Mutating a helical minibinder against bacterial phospholipase D

The site on this bacterial phospholipase D posed a problem of mixed chemistry. Threonine, serine and asparagine side chains offered hydrogen bonds, acidic and basic groups lay close together, and a few nonpolar side chains sat among them. A binder had to cover this surface while replacing the water around its polar groups.

Target sequence: MRDTFSWVLTLADLARDGAPAPKPSPRETPKPAPREAPSAAVHVAFSPGEDCLDAIRDEFARARRKVDVCVFTITDDRIRAAMLDARRRGVEIRVISDNDKAMDEGSDIEPLRRAGIEVRVDQTEAHMHHKFALYDDARLLSGSYNWTRSAANYNQENLIVTSDRAIVERFGSEFERLWSDFSRR

Starting binder, 64 residues: MTRAERYIKEFEEDYEEYAKRFEKAGIKVTPEVKEKIKKEMRENAEKYEDADIFILAMIRKLRQ

The predicted pose of the binder on its target:
Amino acid sequence: MRDTFSWVLTLADLARDGAPAPKPSPRETPKPAPREAPSAAVHVAFSPGEDCLDAIRDEFARARRKVDVCVFTITDDRIRAAMLDARRRGVEIRVISDNDKAMDEGSDIEPLRRAGIEVRVDQTEAHMHHKFALYDDARLLSGSYNWTRSAANYNQENLIVTSDRAIVERFGSEFERLWSDFSRR
Amino acid sequence: MTRAERYIKEFEEDYEEYAKRFEKAGIKVTPEVKEKIKKEMRENAEKYEDADIFILAMIRKLRQ
């Protein structure tokens, strides 16, 4: 708030006082560089390769307040390490995963729970087949990419990261609906 | 390439990483166990979305 209002108010204050606008210094009057920054801050990654894994790692490293994870399967230890590191930094993390009975005991989920990550699983016959996460209520990561080594190394997958507010809000609402529907078991 | 053939290829190419998972679970991967895993892949690959998920399920079966 201060930076935006400071900049705007400075221009408005000079004009309101009737003084001629100060000649901008070349270093202090930025020229827009609209062609260098893509609008909407959209990132796109594909696998096989490390680009999807790196996008996931980067979002966990960037997270400051909270991450909501709604992903069919999480078995990649490199992603689990990124989740645990974010939790160690104090980021709140919630996880919804599909119920595979093999995932509840002795799985990659138990270390997450021990670190204070709240995990809920779908016990129903229908699969919760989402693969998305919301970072700080500000960025959505979503695609076909299961959080597995196979998705990184062998599968043909896609993943996008977007800060589009309408999209983020819609996925946030869906996460809360599922979170409310699923009880910890 | 069939799903089973892909899973077998992935298992063999990343064998050291998968073997660590089996050993952490208390399962010694002998040549006989390795062949059993490949047989299960040939028979059941279509039940799982990728090899990583298949191996997780296989580890849990073998621990029982």

All structures and binding outcomes were computed, and none was measured. Each trial mutated the binder and was compared with the parent sequence, the best design up to that point.

Trial 1. E10F and R63N changed Glu10 in helix 1, which hydrogen-bonded to target Ser150 and packed against Tyr154, and Arg63 in helix 3, which grazed target Gly106. The variant was predicted to be a stronger binder and became the parent sequence. Phe10 kept the Tyr154 contact, while Asn63 found no steady partner. Binder Asp50 gained hydrogen bonds to target Asn146 and Ser150. An aromatic ring plausibly suited the tyrosine, though neither mutation was tested alone.

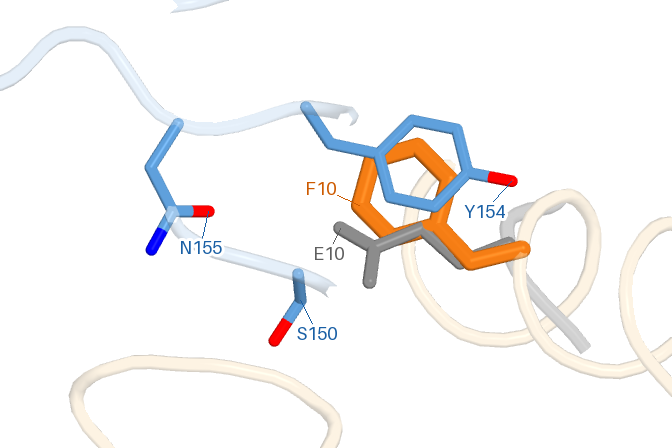
E10F near target Ser150, Tyr154 and Asn155, with the old side chain gray, the new one orange and target residues blue. The close-ups each come from a single predicted structure, whose polar contacts are dashed; the discussion ignores those that don't recur across predictions.

Trial 2. F10L and A25I replaced two helix 1 residues, which rested on target Tyr154 and Glu105 respectively. Owing to this pair, the modelled complex weakened greatly, and no reliable pose emerged. Leucine may have covered the tyrosine less well, or branched isoleucine may have crowded Glu105.

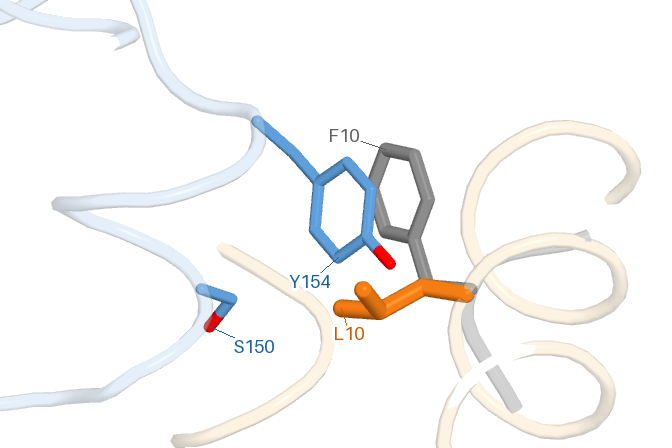
F10L near target Ser150 and Tyr154, overlaid on the parent pose.

Trial 3. R21E and D52E altered Arg21, which hydrogen-bonded to the backbone of target Thr75, and Asp52, early in helix 3, which hydrogen-bonded to target Thr75, Ser150 and the Arg149 backbone. Predicted binding was judged far worse than the parent's. The placement was uncertain, but an extra methylene could have pushed the carboxylate out of this close network.

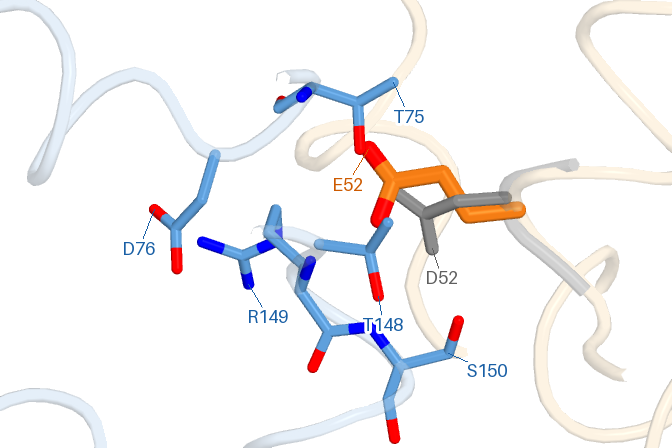
D52E near target Thr75, Thr148, Arg149 and Ser150, overlaid on the parent pose.

Trial 4. D50N and A51P changed loop residue Asp50, hydrogen-bonded to target Asn146, Thr148 and Ser150, and Ala51, which only brushed Ser150. After these mutations, the binder was predicted to hold on far more loosely, with no dependable pose. Asparagine turns one acceptor into a donor and proline removes a backbone NH, so either could have disturbed this turn.

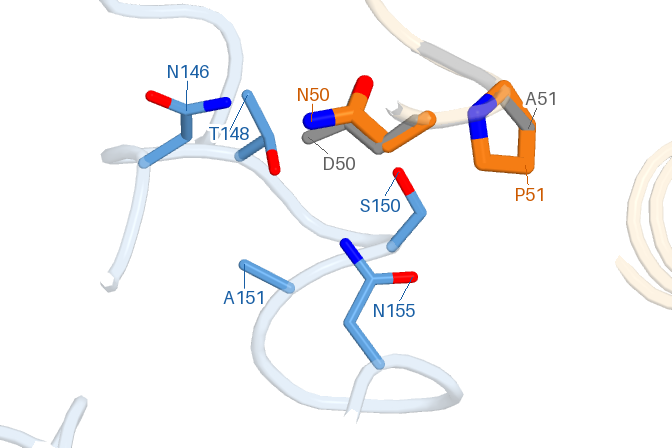
D50N and A51P near target Asn146, Thr148 and Ser150, overlaid on the parent pose.

Trial 5. F10P and I53M replaced Phe10, against target Tyr154, and Ile53, against target Phe72. Together they tended to worsen computed binding. The pose was too uncertain to assign contacts. Proline probably strained helix 1 besides removing the ring, which left methionine's effect unknown.

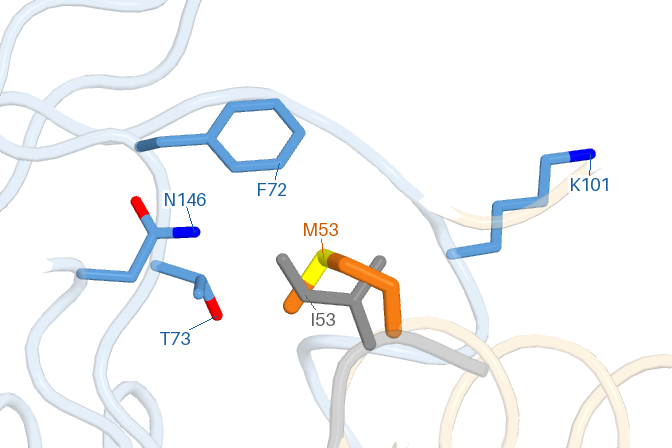
I53M near target Phe72, Thr73, Lys101 and Asn146.

Trial 6. I8L, at a helix 1 position with no steady target contact, accompanied D52E, at the aspartate bonded to target Thr75, Arg149 and Ser150. When both were introduced, the predicted complex was weaker and its pose unreliable. Glu52 had now failed with two different partners, suggesting that side-chain length mattered here.

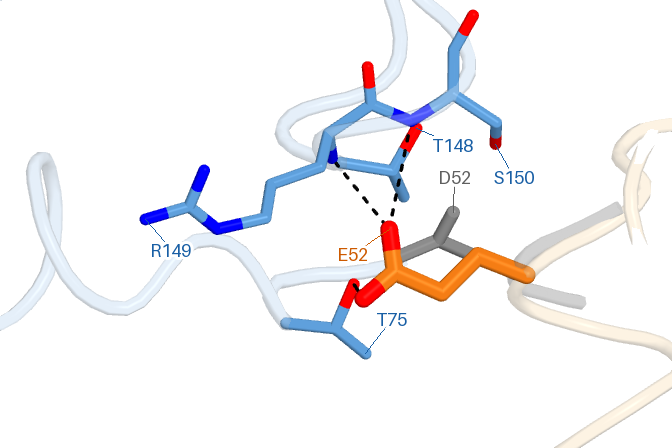
D52E near target Thr75, Thr148, Arg149 and Ser150.

Trial 7. E17D shortened Glu17, which lay against target Arg149 and near Asp77, while D52R reversed the charge within the Asp52 network. The variant was predicted to be a much weaker binder, and it could not be placed with confidence. Arginine is long and donates hydrogen bonds, probably a poor match where a compact carboxylate had accepted them.

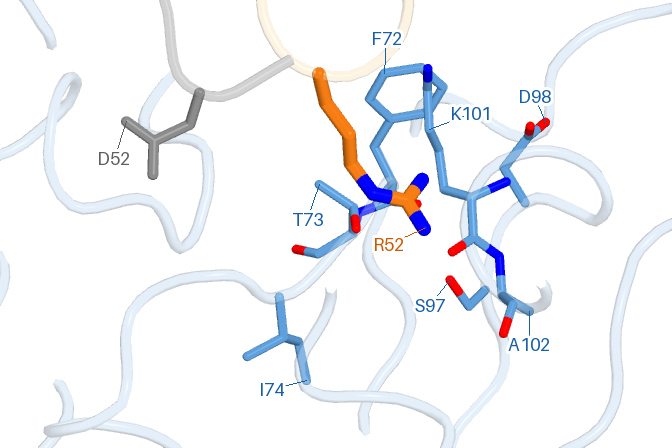
D52R near target Phe72, Thr73, Asp98 and Lys101, overlaid on the parent pose.

Trial 8. R21M and A51L changed Arg21, which packed on target Thr75 and bonded to its backbone, and Ala51, in slight contact with target Ser150. Owing to the pair, the modelled complex strengthened greatly, and this became the parent sequence. Met21 kept the Thr75 packing, and the Leu51 backbone hydrogen-bonded to Ser150. Binder Glu17 gained a salt bridge to target Arg149 as binder Asp14 lost one. Methionine may have covered the threonine without the cost of burying a charge, but the credit could not be divided.

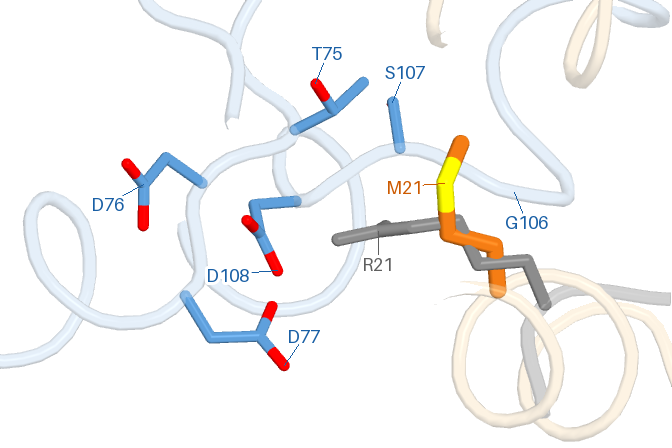
R21M near target Thr75, Asp77, Gly106 and Asp108.

Trial 9. L51N and N63Q altered Leu51, with its backbone bond to target Ser150, and Asn63, which by now hydrogen-bonded to target Glu105. Against the parent, predicted binding was judged worse. Gln63 kept its bond, but Asn51 and binder Asp50 both lost theirs to Ser150, although binder Tyr18 gained one. Asparagine may have supported the start of helix 3 less well than leucine.

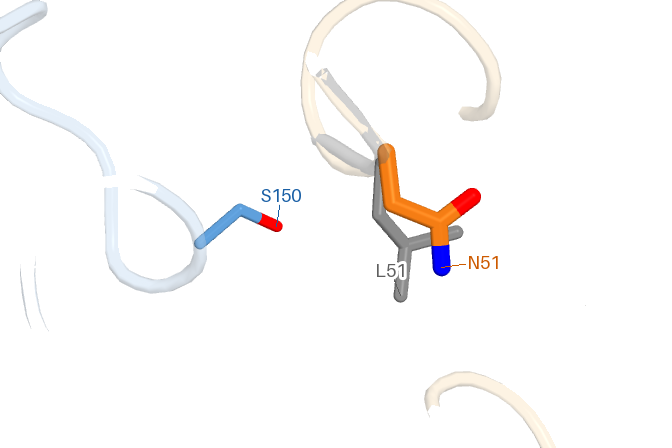
L51N beside target Ser150.

Trial 10. K24N and A57I replaced Lys24 in helix 1, which formed salt bridges with target Asp77 and Asp108, and Ala57, which skimmed target Met103. Afterward the binder was expected to hold the target far more loosely. Neither new residue made a steady contact. Short, neutral asparagine could not pair with the two acids, the likeliest cause.

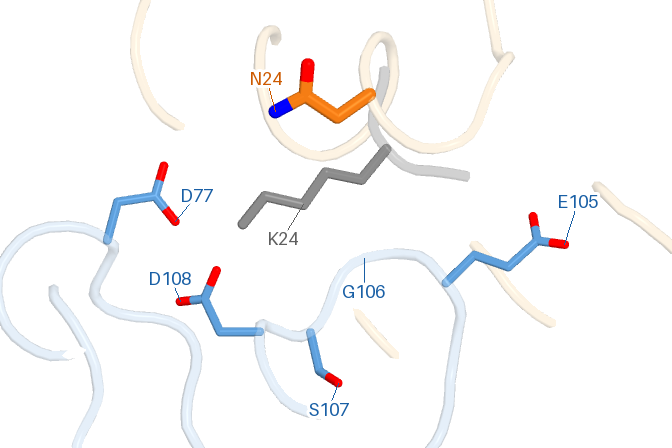
K24N near target Asp77, Gly106 and Asp108.

Trial 11. E49Q and L56R changed loop residue Glu49, hydrogen-bonded to target His129 and Asn146, and Leu56 in helix 3, nestled among target Thr75, Met103, Gly106 and Ser107. The combination worsened computed binding sharply. Gln49 only packed on target Phe72. Arg56 bonded to the Gly106 backbone and paired with target Asp108, which binder Lys24 lost. Arginine seemed to sacrifice a snug fit merely to take over an existing salt bridge.

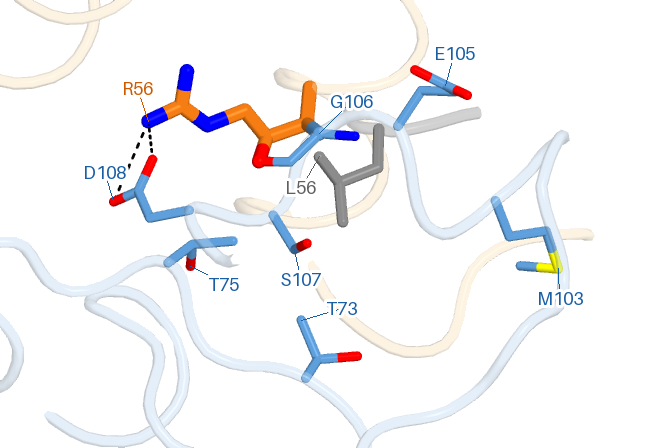
L56R near target Thr75, Met103, Gly106 and Asp108.

Trial 12. K28E changed a loop lysine with no steady target contact, and L51P the leucine whose backbone bonded to target Ser150. With both introduced, the predicted complex was weaker. Glu28 stayed out of contact. Pro51 packed against Ser150 without the hydrogen bond, consistent with its missing NH, and binder Asp50 also lost its bond to that serine.

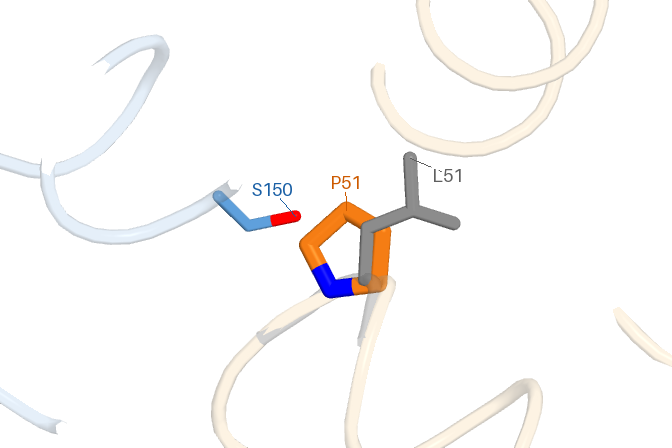
L51P beside target Ser150.

Trial 13. F10V and K24I replaced the ring on target Tyr154 and the lysine bridging target Asp77 and Asp108. This variant was predicted to be a far weaker binder. Val10 still touched Tyr154 and Ile24 touched target Gly106, but the position 24 salt bridges vanished, as did two Asp50 hydrogen bonds from the binder. Binder Lys20 reached Asp77, apparently an inadequate substitute.

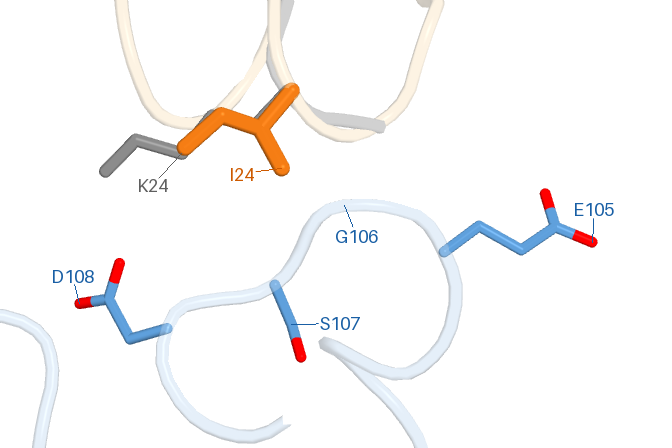
K24I near target Glu105, Gly106 and Asp108, with the parent overlaid on the variant's pose.

Trial 14. M21K and A25K put lysines where the binder had packed against target Thr75 and Glu105. Owing to these mutations, the modelled complex weakened. Lys21 bonded to the Thr75 backbone and paired with target Asp77, and Lys25 bonded to the Glu105 backbone. However, binder Lys24 lost target Asp108, and Leu51 lost its bond to target Ser150. The new polar contacts probably did not repay these losses and the cost of shedding water.

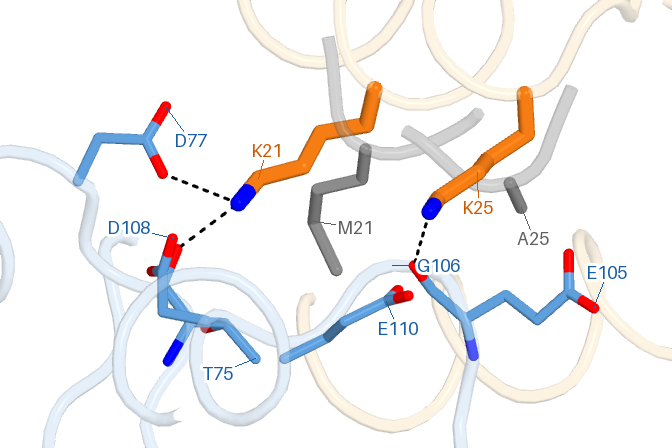
M21K and A25K near target Thr75, Asp77, Glu105 and Asp108.

Trial 15. F10K and E17R changed Phe10, on target Tyr154, and Glu17, salt-bridged to target Arg149. Computed binding was judged far worse than the parent's, and no trustworthy pose was found. Arg17 would probably have repelled Arg149, adding to the loss of the aromatic contact.

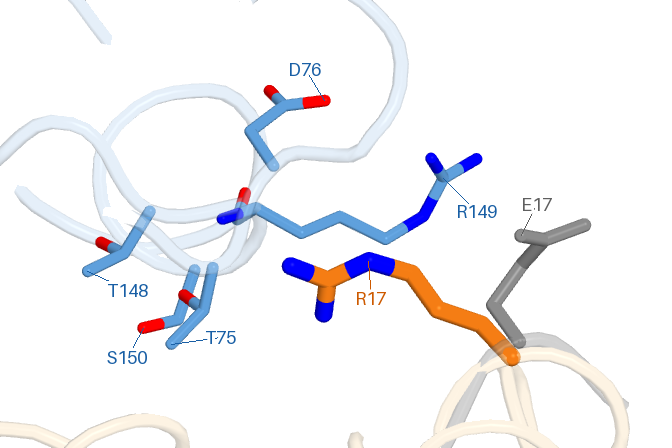
E17R near target Thr75, Asp76 and Arg149, overlaid on the parent pose.

Trial 16. E17M and M21S altered the binder's partners for target Arg149 and Thr75. After the change, the predicted hold on the target was much looser. Met17 lay against Arg149 without a salt bridge, and Ser21 made no steady contact. Helix 1 had apparently lost both a charge pair and useful bulk.

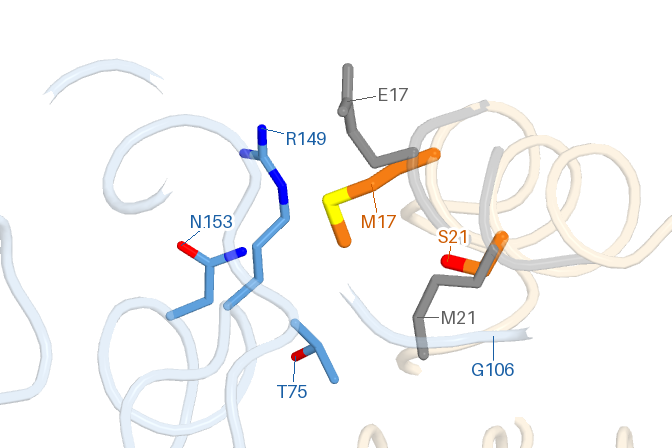
E17M and M21S near target Thr75, Gly106, Arg149 and Asn153.

Trial 17. E49D shortened the glutamate bonded to target His129 and Asn146, and R60A trimmed a helix 3 arginine that paired with target Asp100 and packed on Ala102. Together they tended to improve predicted binding, giving a new parent sequence. Asp49 only grazed target Asn155, while Ala60 kept the Ala102 contact. The contacts did not explain the gain, but the lost polar bonds appeared dispensable.

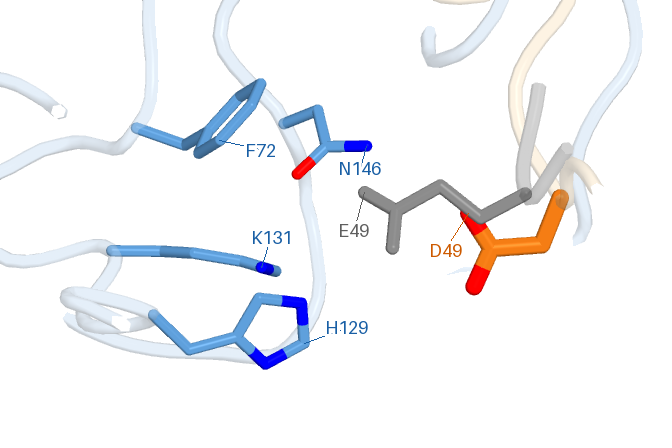
E49D near target Phe72, His129, Lys131 and Asn146.

Trial 18. K9E and E16P changed two helix 1 residues that had no steady target contact. When they were introduced, the modelled complex was far weaker. Neither new residue engaged the target, so the cause was probably indirect. Proline may have distorted the helix just ahead of binder Glu17.

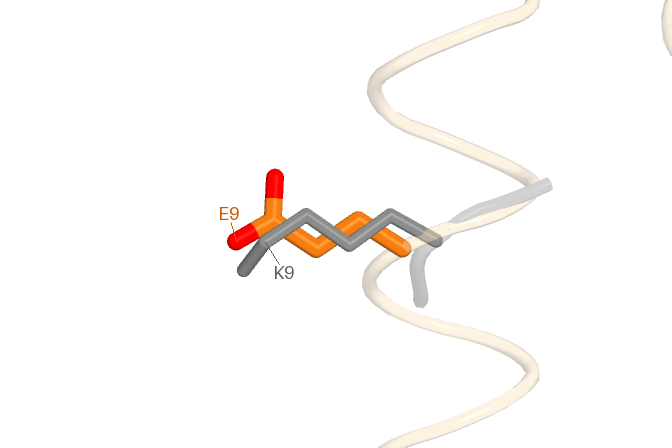
K9E, with no target residue close enough to be drawn.

The best design came from trial 17 and carried E10F, R21M, E49D, A51L, R60A and R63N. It was predicted to bind far better than the starting binder, with a confidently modelled interface.

Final sequence: MTRAERYIKFFEEDYEEYAKMFEKAGIKVTPEVKEKIKKEMRENAEKYDDLDIFILAMIAKLNQ

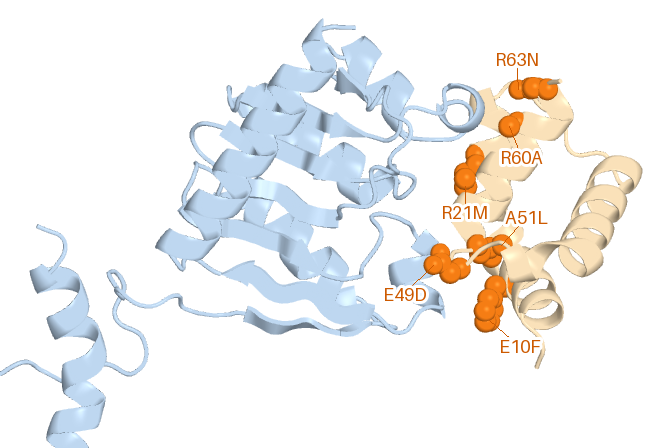
The final complex, with the target pale blue, the binder pale orange and side chains that differ from the start as orange spheres.

The predictions favored a compact acidic turn on the binder, with Asp50 and Asp52 accepting hydrogen bonds around target Thr75, Asn146, Thr148, Arg149 and Ser150, and Leu51 adding a backbone bond. Along helix 1 they favored an aromatic ring at position 10 for target Tyr154, glutamate at 17 for Arg149, an uncharged, bulky side chain at 21 for Thr75, and lysine at 24 for Asp77 and Asp108. Helix 3 supplied nonpolar packing, with Ile53 on target Phe72, Leu56 between Thr75 and Met103, and Ala60 on Ala102.

Because mutations came in pairs, each preference remained an inference. The predictions argued against lengthening or reversing Asp52, removing the charges at 17 and 24, placing proline in helix 1 or at 51, and trading the packing at 21 or 56 for another salt bridge.